# Fitting a minibinder to a Streptomyces DUF6415 protein

A tyrosine near the N terminus marks one edge of this site, where leucines lie among charged side chains. The target is a DUF6415 family natural product biosynthesis protein from Streptomyces syringium, and the binder has 89 residues. All structures here are modeled, and every verdict on binding is a prediction drawn from them, not a measurement.

Target: MYDDLEAVLGEHADPDRADVEVLTKRFREYLAQLVAISGQCHFRHRGEAATAAGRAHIALGDVTPADFGLARSYLRRLALNTLGLLDVLDEDGG

Starting binder: SYTLKELLEEAAKSDNEALREAAKILRDRYEKDVKEIRNDPDLSRRQKLKKYAELEEAYESIFAKFKDDGLSFSDMEVLIDAVSDALKN

Predicted starting complex, target first:
């Protein structure tokens, strides 16, 4: 997961068309799993958790764009929502 | 749909001297800010990735304001300084 996040959001990220297709499928799976986990957790800050889960749900509901530039932007949005849910899930330790 | 790198590379080849200069300023400052994130020992891998993404978005917004909204070079430098200062928090 973190190597894939680096490939999309890292300082040297430059995914080609094949990478965008593969990574989009992987991140949709990661995000679906994290949304399911978040629905079963007790959160210290429920408003932030609900916002992150809602944004992730909206992103999962969108159709993957056919245009490469739009598909790449969609992949970035999936990756950013994944980071947002990871932040929320880690805050339960505090 | 274009990345920050693609936007600045195209601007660097423009017939418009102001766009070429803005691209140089933004590229040089972006690279400096990325280096600071990369070398920060207090940031986790996830925190670095989040900051890289926020940085790219911020620089794209500054470039769009310069290109589309008539942002001056002086105001562009102010916004860049604000972005760089925010990275330290």
């Amino acid at each position: 997961m973190y190597d894939d996040l680096e490939a999309v959001l890292g300082e040297h990220a430059d995914p080609d068309r094949a990478d965008v297709e593969v990574l989009t499928k992987r991140f949709r799976e990661y995000l679906a799993q994290l949304v399911a986990i978040s629905g079963q957790c007790h959160f210290r800050h429920r408003g932030e958790a609900a916002t992150a889960a809602g944004r992730a749900h909206i992103a999962l509901g969108d159709v993957t764009p056919a245009d490469f530039g739009l598909a790449r932007s969609y992949l970035r949005r999936l990756a950013l929502n994944t980071l947002g849910l990871l932040d929320v899930l880690d805050e339960d330790g505090g | 749909s274009y990345t920050l790198k693609e936007l600045l590379e195209e601007a660097a080849k423009s017939d418009n001297e102001a766009l070429r200069e803005a691209a140089k300023i933004l590229r040089d400052r972006y690279e400096k800010d990325v280096k600071e994130i990369r070398n920060d020992p207090d940031l986790s891998r996830r925190q670095k990735l989040k900051k890289y993404a926020e940085l790219e978005e911020a620089y794209e917004s500054i470039f769009a304001k310069f290109k589309d909204d008539g942002l001056s070079f002086s105001d562009m430098e102010v916004l860049i300084d604000a972005v760089s200062d925010a990275l330290k928090n």

Each variant alters the best design so far and is compared with it. Substitutions always refer to the binder.

## The start of helix 3

What happens with p.Ser1Gln, p.Arg45Pro and p.Arg46His?

Prediction: the effect is strongly negative, and no reliable pose emerges. Originally, binder Ser1 touches target Gly69 and Arg72, Arg45 pairs with target Asp3, and Arg46 with target Asp87 and Asp90. Lost charge and a proline within helix 3 could both contribute.

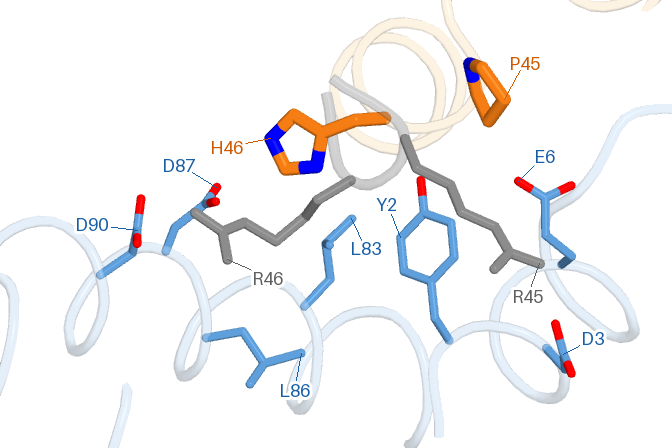
Binder p.Arg46His and p.Arg45Pro near target Tyr2, Asp3, Asp87 and Asp90, with old side chains gray, new ones orange and target residues blue. Only one of the repeated predictions is pictured each time, with dashes for its possible hydrogen bonds; a bond that most other predictions lack is treated as absent in the text.

How about p.Arg38Lys with p.Arg46Tyr?

Prediction: the calculation heavily disfavors the pair and cannot place the binder confidently. Lysine keeps the charge that binder Arg38, in helix 2, offers target Glu11. Tyrosine cannot form Arg46's salt bridges, making it the likelier culprit.

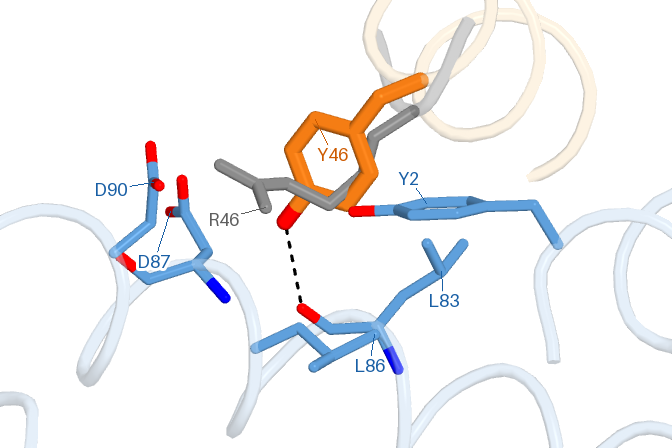
Binder p.Arg46Tyr with target Tyr2, Asp87 and Asp90.

## Along the face of helix 3

What do p.Leu49Phe and p.Lys50Arg do?

Prediction: the effect is positive, and both are carried forward. Binder Phe49 keeps leucine's contacts with target Leu5, Glu6 and Leu9 while reaching Gly10 and Leu83, suggesting that the ring fills this largely hydrophobic patch better. Binder Arg50 only grazes target Asp87 in this model, where lysine made a salt bridge.

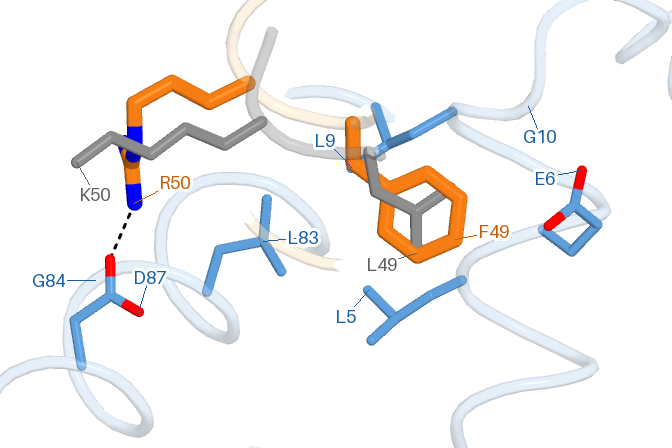
Binder p.Leu49Phe and p.Lys50Arg among target Leu5, Leu9, Leu83 and Asp87.

How do p.Val34Ala, p.Glu56His and p.Glu60Asp fare?

Prediction: the calculation favors the trio, which becomes the best design so far. Binder His56 trades a salt bridge to target Arg76 for packing against it and a hydrogen bond to target Gly10's backbone. Binder Asp60 pairs with target Arg72 and Arg76, where glutamate had no lasting contact, and Ala34 still meets target Glu11. Helix 1 also exchanges its hold on target Arg72 for backbone bonds to Asp14, so credit is hard to assign.

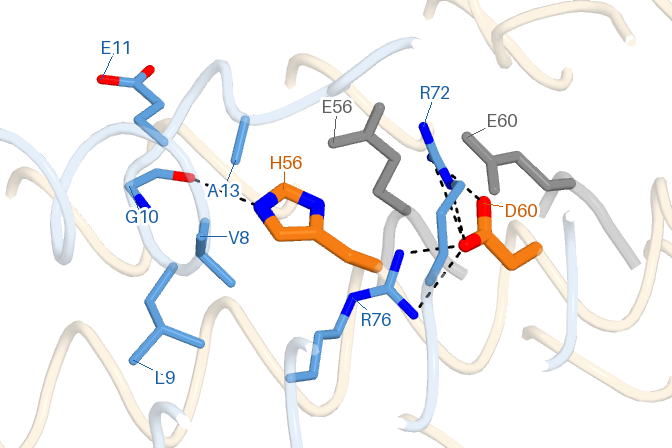
Binder p.Glu56His and p.Glu60Asp near target Gly10, Arg72 and Arg76, with the old binder laid onto the new pose.

What follows from p.Leu4Phe, p.Phe49Met and p.Asp60Glu?

Prediction: the effect is negative. Binder Met49 misses target Tyr2 and Gly10, both touched by the ring in the best design so far, and Phe4 loses leucine's backbone bond to target Asp14. Binder Glu60 keeps both salt bridges, so the other two substitutions look more suspect.

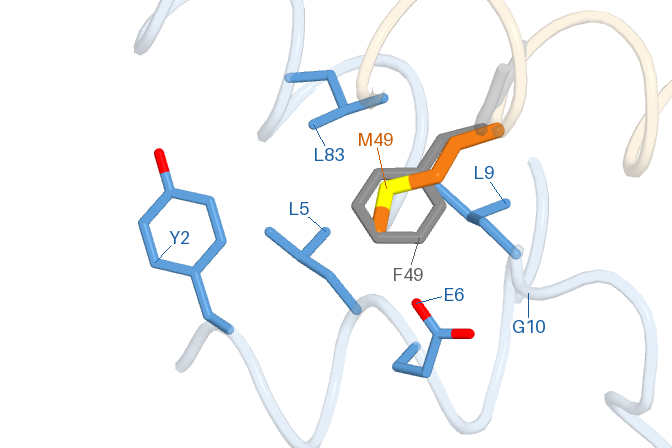
Binder p.Phe49Met with target Tyr2, Leu5, Leu9, Gly10 and Leu83.

What comes of p.Arg46Gln with p.Phe49Glu?

Prediction: a large negative effect. Binder Gln46 retains only target Leu83, giving up the aspartate salt bridges. Binder Glu49 sheds most of the ring's packing and sits near target Glu6, which probably repels it.

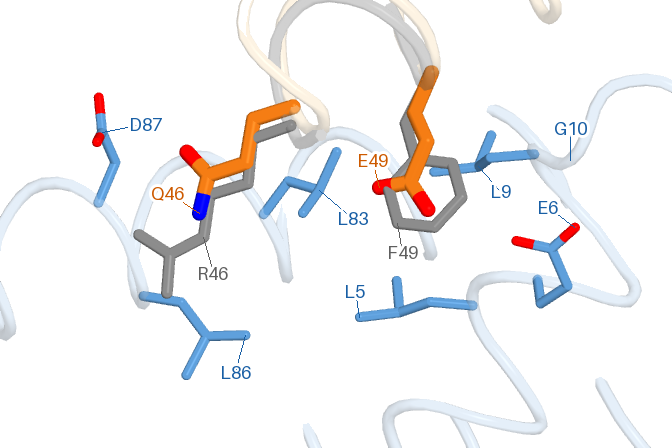
Binder p.Phe49Glu and p.Arg46Gln near target Glu6, Leu9, Leu83 and Asp87.

Where do p.Tyr2Leu, p.Arg46Tyr and p.Asp60Lys lead?

Prediction: they are strongly disfavored, with no trustworthy pose. Binder Tyr2 only brushes target Phe68, so the charge changes probably matter more. Position 46 loses its positive charge, and position 60 gains one where aspartate paired with target arginines.

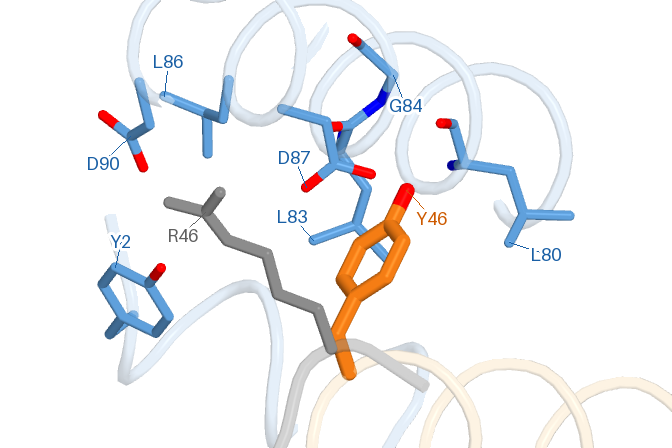
Binder p.Arg46Tyr near target Tyr2, Asp87 and Asp90, with the variant laid onto the earlier design's pose.

## Around the target's Gly10 to Asp14 loop

What is the effect of p.Tyr52Trp and p.His56Arg?

Prediction: it is negative. Binder Trp52 keeps tyrosine's packing on target Gly10 and Glu11 but loses Leu9. Binder Arg56 adds hydrogen bonds to the loop's backbone, yet brings positive charge close to target Arg76, which may outweigh them.

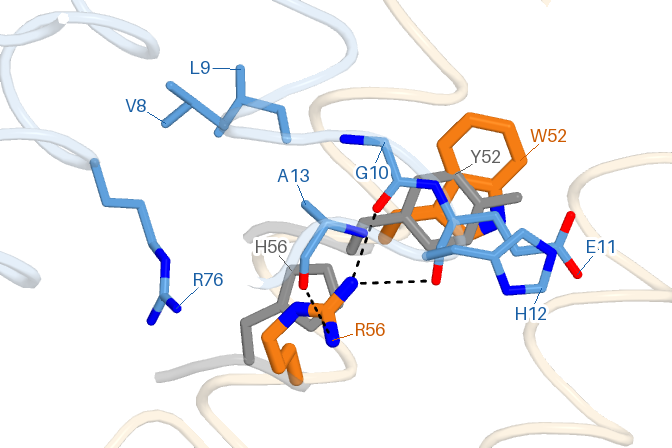
Binder p.His56Arg and p.Tyr52Trp near target Leu9, Gly10, Glu11, Ala13 and Arg76.

And p.Leu4Phe, p.Lys35Phe and p.Ala53Thr?

Prediction: this set is disfavored. Binder Thr53 rests on target Leu80 as alanine does, and position 35 still just skims target Glu11. Binder positions 4 and 5 both lose their backbone bonds to target Asp14, as in the earlier Phe4 variant, hinting that the ring unsettles helix 1.

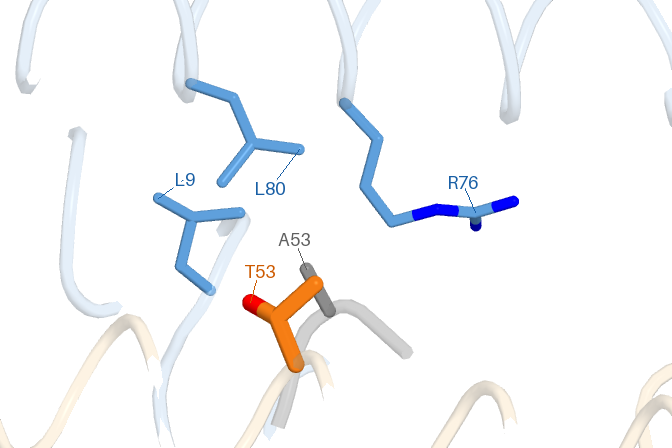
Binder p.Ala53Thr with target Leu9, Arg76 and Leu80.

How does p.Lys5Leu with p.His56Lys compare?

Prediction: the effect is sharply negative. Binder Leu5 keeps the backbone bond to target Asp14, while Lys56 adds bonds to the loop but stops packing on target Arg76. Removing a positive charge near Asp14 and adding one near Arg76 may both cost something, though the contacts do not explain so large a drop.

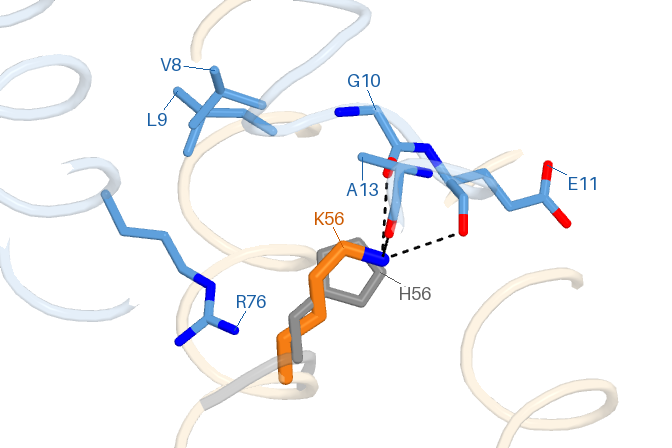
Binder p.His56Lys near target Gly10, Glu11, Ala13 and Arg76.

## The central patch and the binder's periphery

What about p.Phe49Asp and p.Glu57Gln?

Prediction: the pair is heavily disfavored, and its placement is uncertain. Aspartate puts a short, charged group where the ring covered target leucines. Glutamine removes the charge behind binder Glu57's salt bridge to target Arg76.

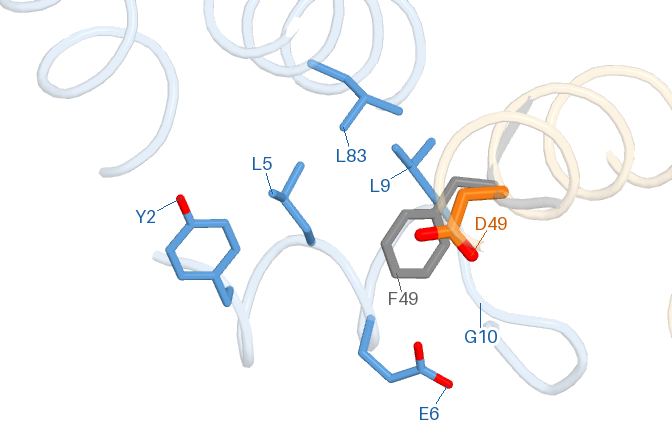
Binder p.Phe49Asp with target Leu5, Glu6, Leu9 and Leu83.

Do p.Lys32Glu, p.Asp68Asn and p.Phe73Leu make a difference?

Prediction: the effect is positive, and all three are kept. These positions, in binder helices 2, 3 and 4, make no steady target contact before or after. Binder Tyr30 gains packing and a backbone bond at target Glu11, but that bond also appears in disfavored variants, so the cause remains unclear.

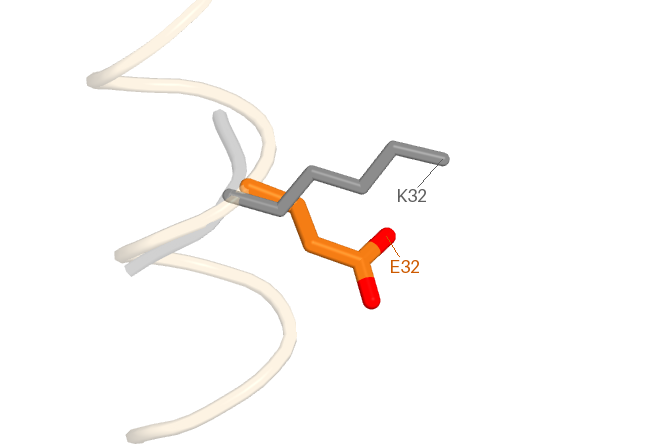
Binder p.Lys32Glu, with no target residue close enough to draw.

## Helix 3 and the target's Leu80 to Asp90 stretch

What results from p.Tyr2Phe, p.Leu4Ile and p.Arg50Glu?

Prediction: the calculation disfavors them. In the best design so far, binder Arg50 packs on target Leu80 and Leu83 and pairs with Asp87. Glu50 merely brushes Leu80, plausibly because its charge suits Asp87 poorly. Binder Phe2 remains marginal, and Ile4 keeps the backbone bond to target Asp14.

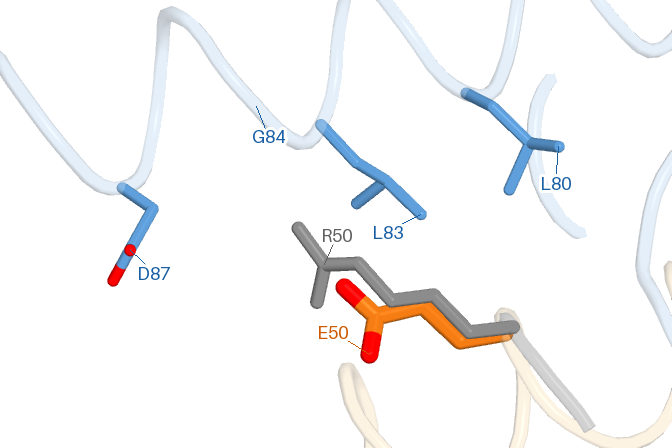
Binder p.Arg50Glu near target Leu80, Leu83 and Asp87.

How do p.Arg38Gln, p.Arg46Ala and p.His56Leu turn out?

Prediction: a strongly negative effect, without a dependable pose. The substitutions remove the binder side chains that form salt bridges to target Glu11, Asp87 and Asp90 and a hydrogen bond to target Gly10. Their separate costs are unknown.

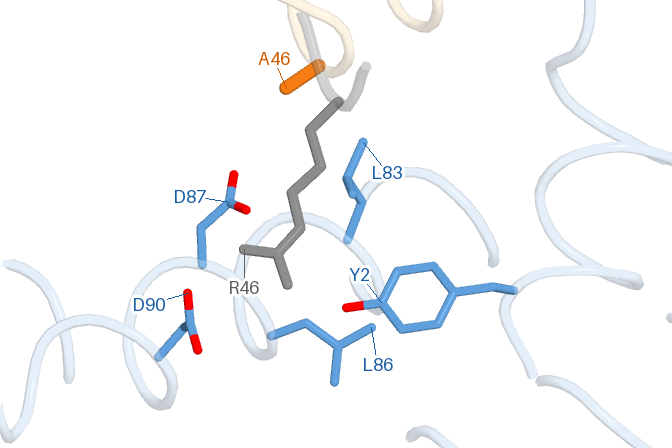
Binder p.Arg46Ala with target Tyr2, Leu86, Asp87 and Asp90.

What happens with p.Lys5Met and p.Arg46Ser?

Prediction: the pair is disfavored. Binder Ser46 touches target Leu83 and hydrogen bonds to Asp87, but loses Tyr2, Leu86 and Asp90, presumably lacking arginine's reach and charge. Binder Met5 keeps the backbone bond to target Asp14 and adds packing there.

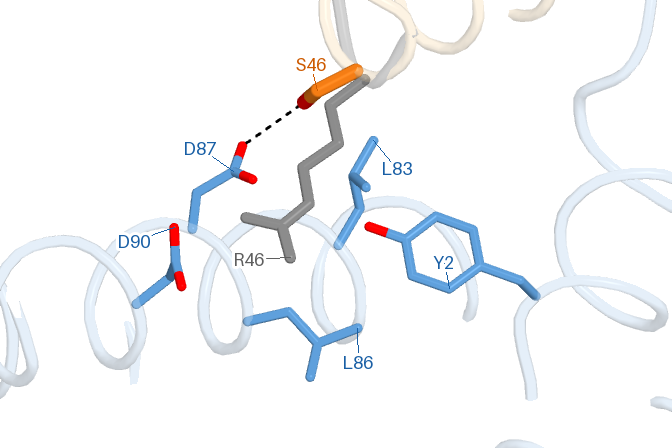
Binder p.Arg46Ser near target Tyr2, Leu83, Asp87 and Asp90.

## Outside the contact surface

What do p.Glu9Lys and p.Phe63Met bring?

Prediction: the calculation favors them, and both are carried forward. Neither position, in binder helices 1 and 3, holds a steady target contact before or after, so direct contacts do not explain the gain.

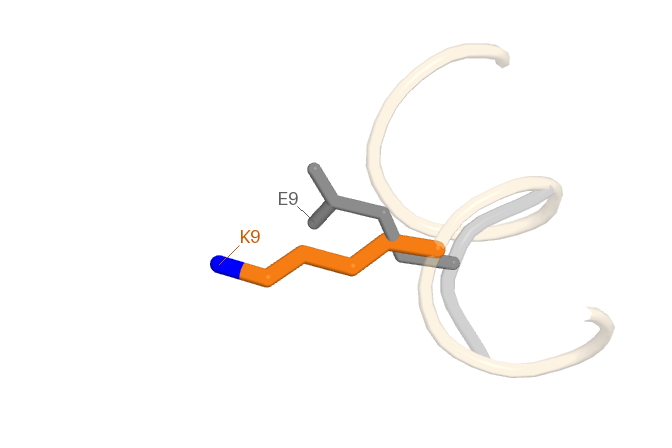
Binder p.Glu9Lys, with no target residue near enough to show.

## What this target wants

That last variant is the best overall, predicted to be far better than the start, with a confidently modeled interface. It carries p.Glu9Lys, p.Lys32Glu, p.Val34Ala, p.Leu49Phe, p.Lys50Arg, p.Glu56His, p.Glu60Asp, p.Phe63Met, p.Asp68Asn and p.Phe73Leu.

Final binder: SYTLKELLKEAAKSDNEALREAAKILRDRYEEDAKEIRNDPDLSRRQKFRKYAELHEAYDSIMAKFKNDGLSLSDMEVLIDAVSDALKN

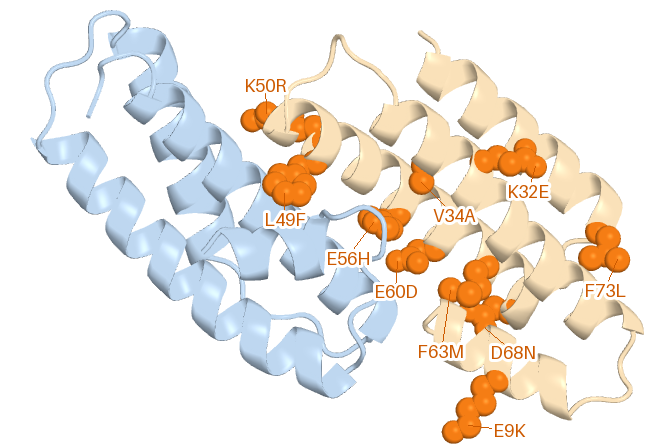
The final complex, with the target pale blue, the binder pale orange and side chains that differ from the start as orange spheres.

No substitution is tested alone, so these preferences are inferred from combinations. The predictions favor a binder helix 3 that is positive at one end, hydrophobic in the middle and acidic farther along. Binder Arg46 supplies reach and charge for target Asp87 and Asp90, and every variant replacing it is disfavored. Binder Arg50 adds a positive partner for Asp87, while Phe49 spreads a ring across target Leu5, Leu9 and Leu83. Binder His56 offers target Gly10 a hydrogen bond without a full positive charge beside Arg76, and acidic Glu57 and Asp60 serve target Arg76 and Arg72.

Around this helix, the models favor keeping binder Tyr52 and Arg38 against target Glu11, and the backbone of positions 4 and 5 against target Asp14. They argue against acids at binder positions 49 and 50, lysine or arginine at 56, lysine at 60 and phenylalanine at 4.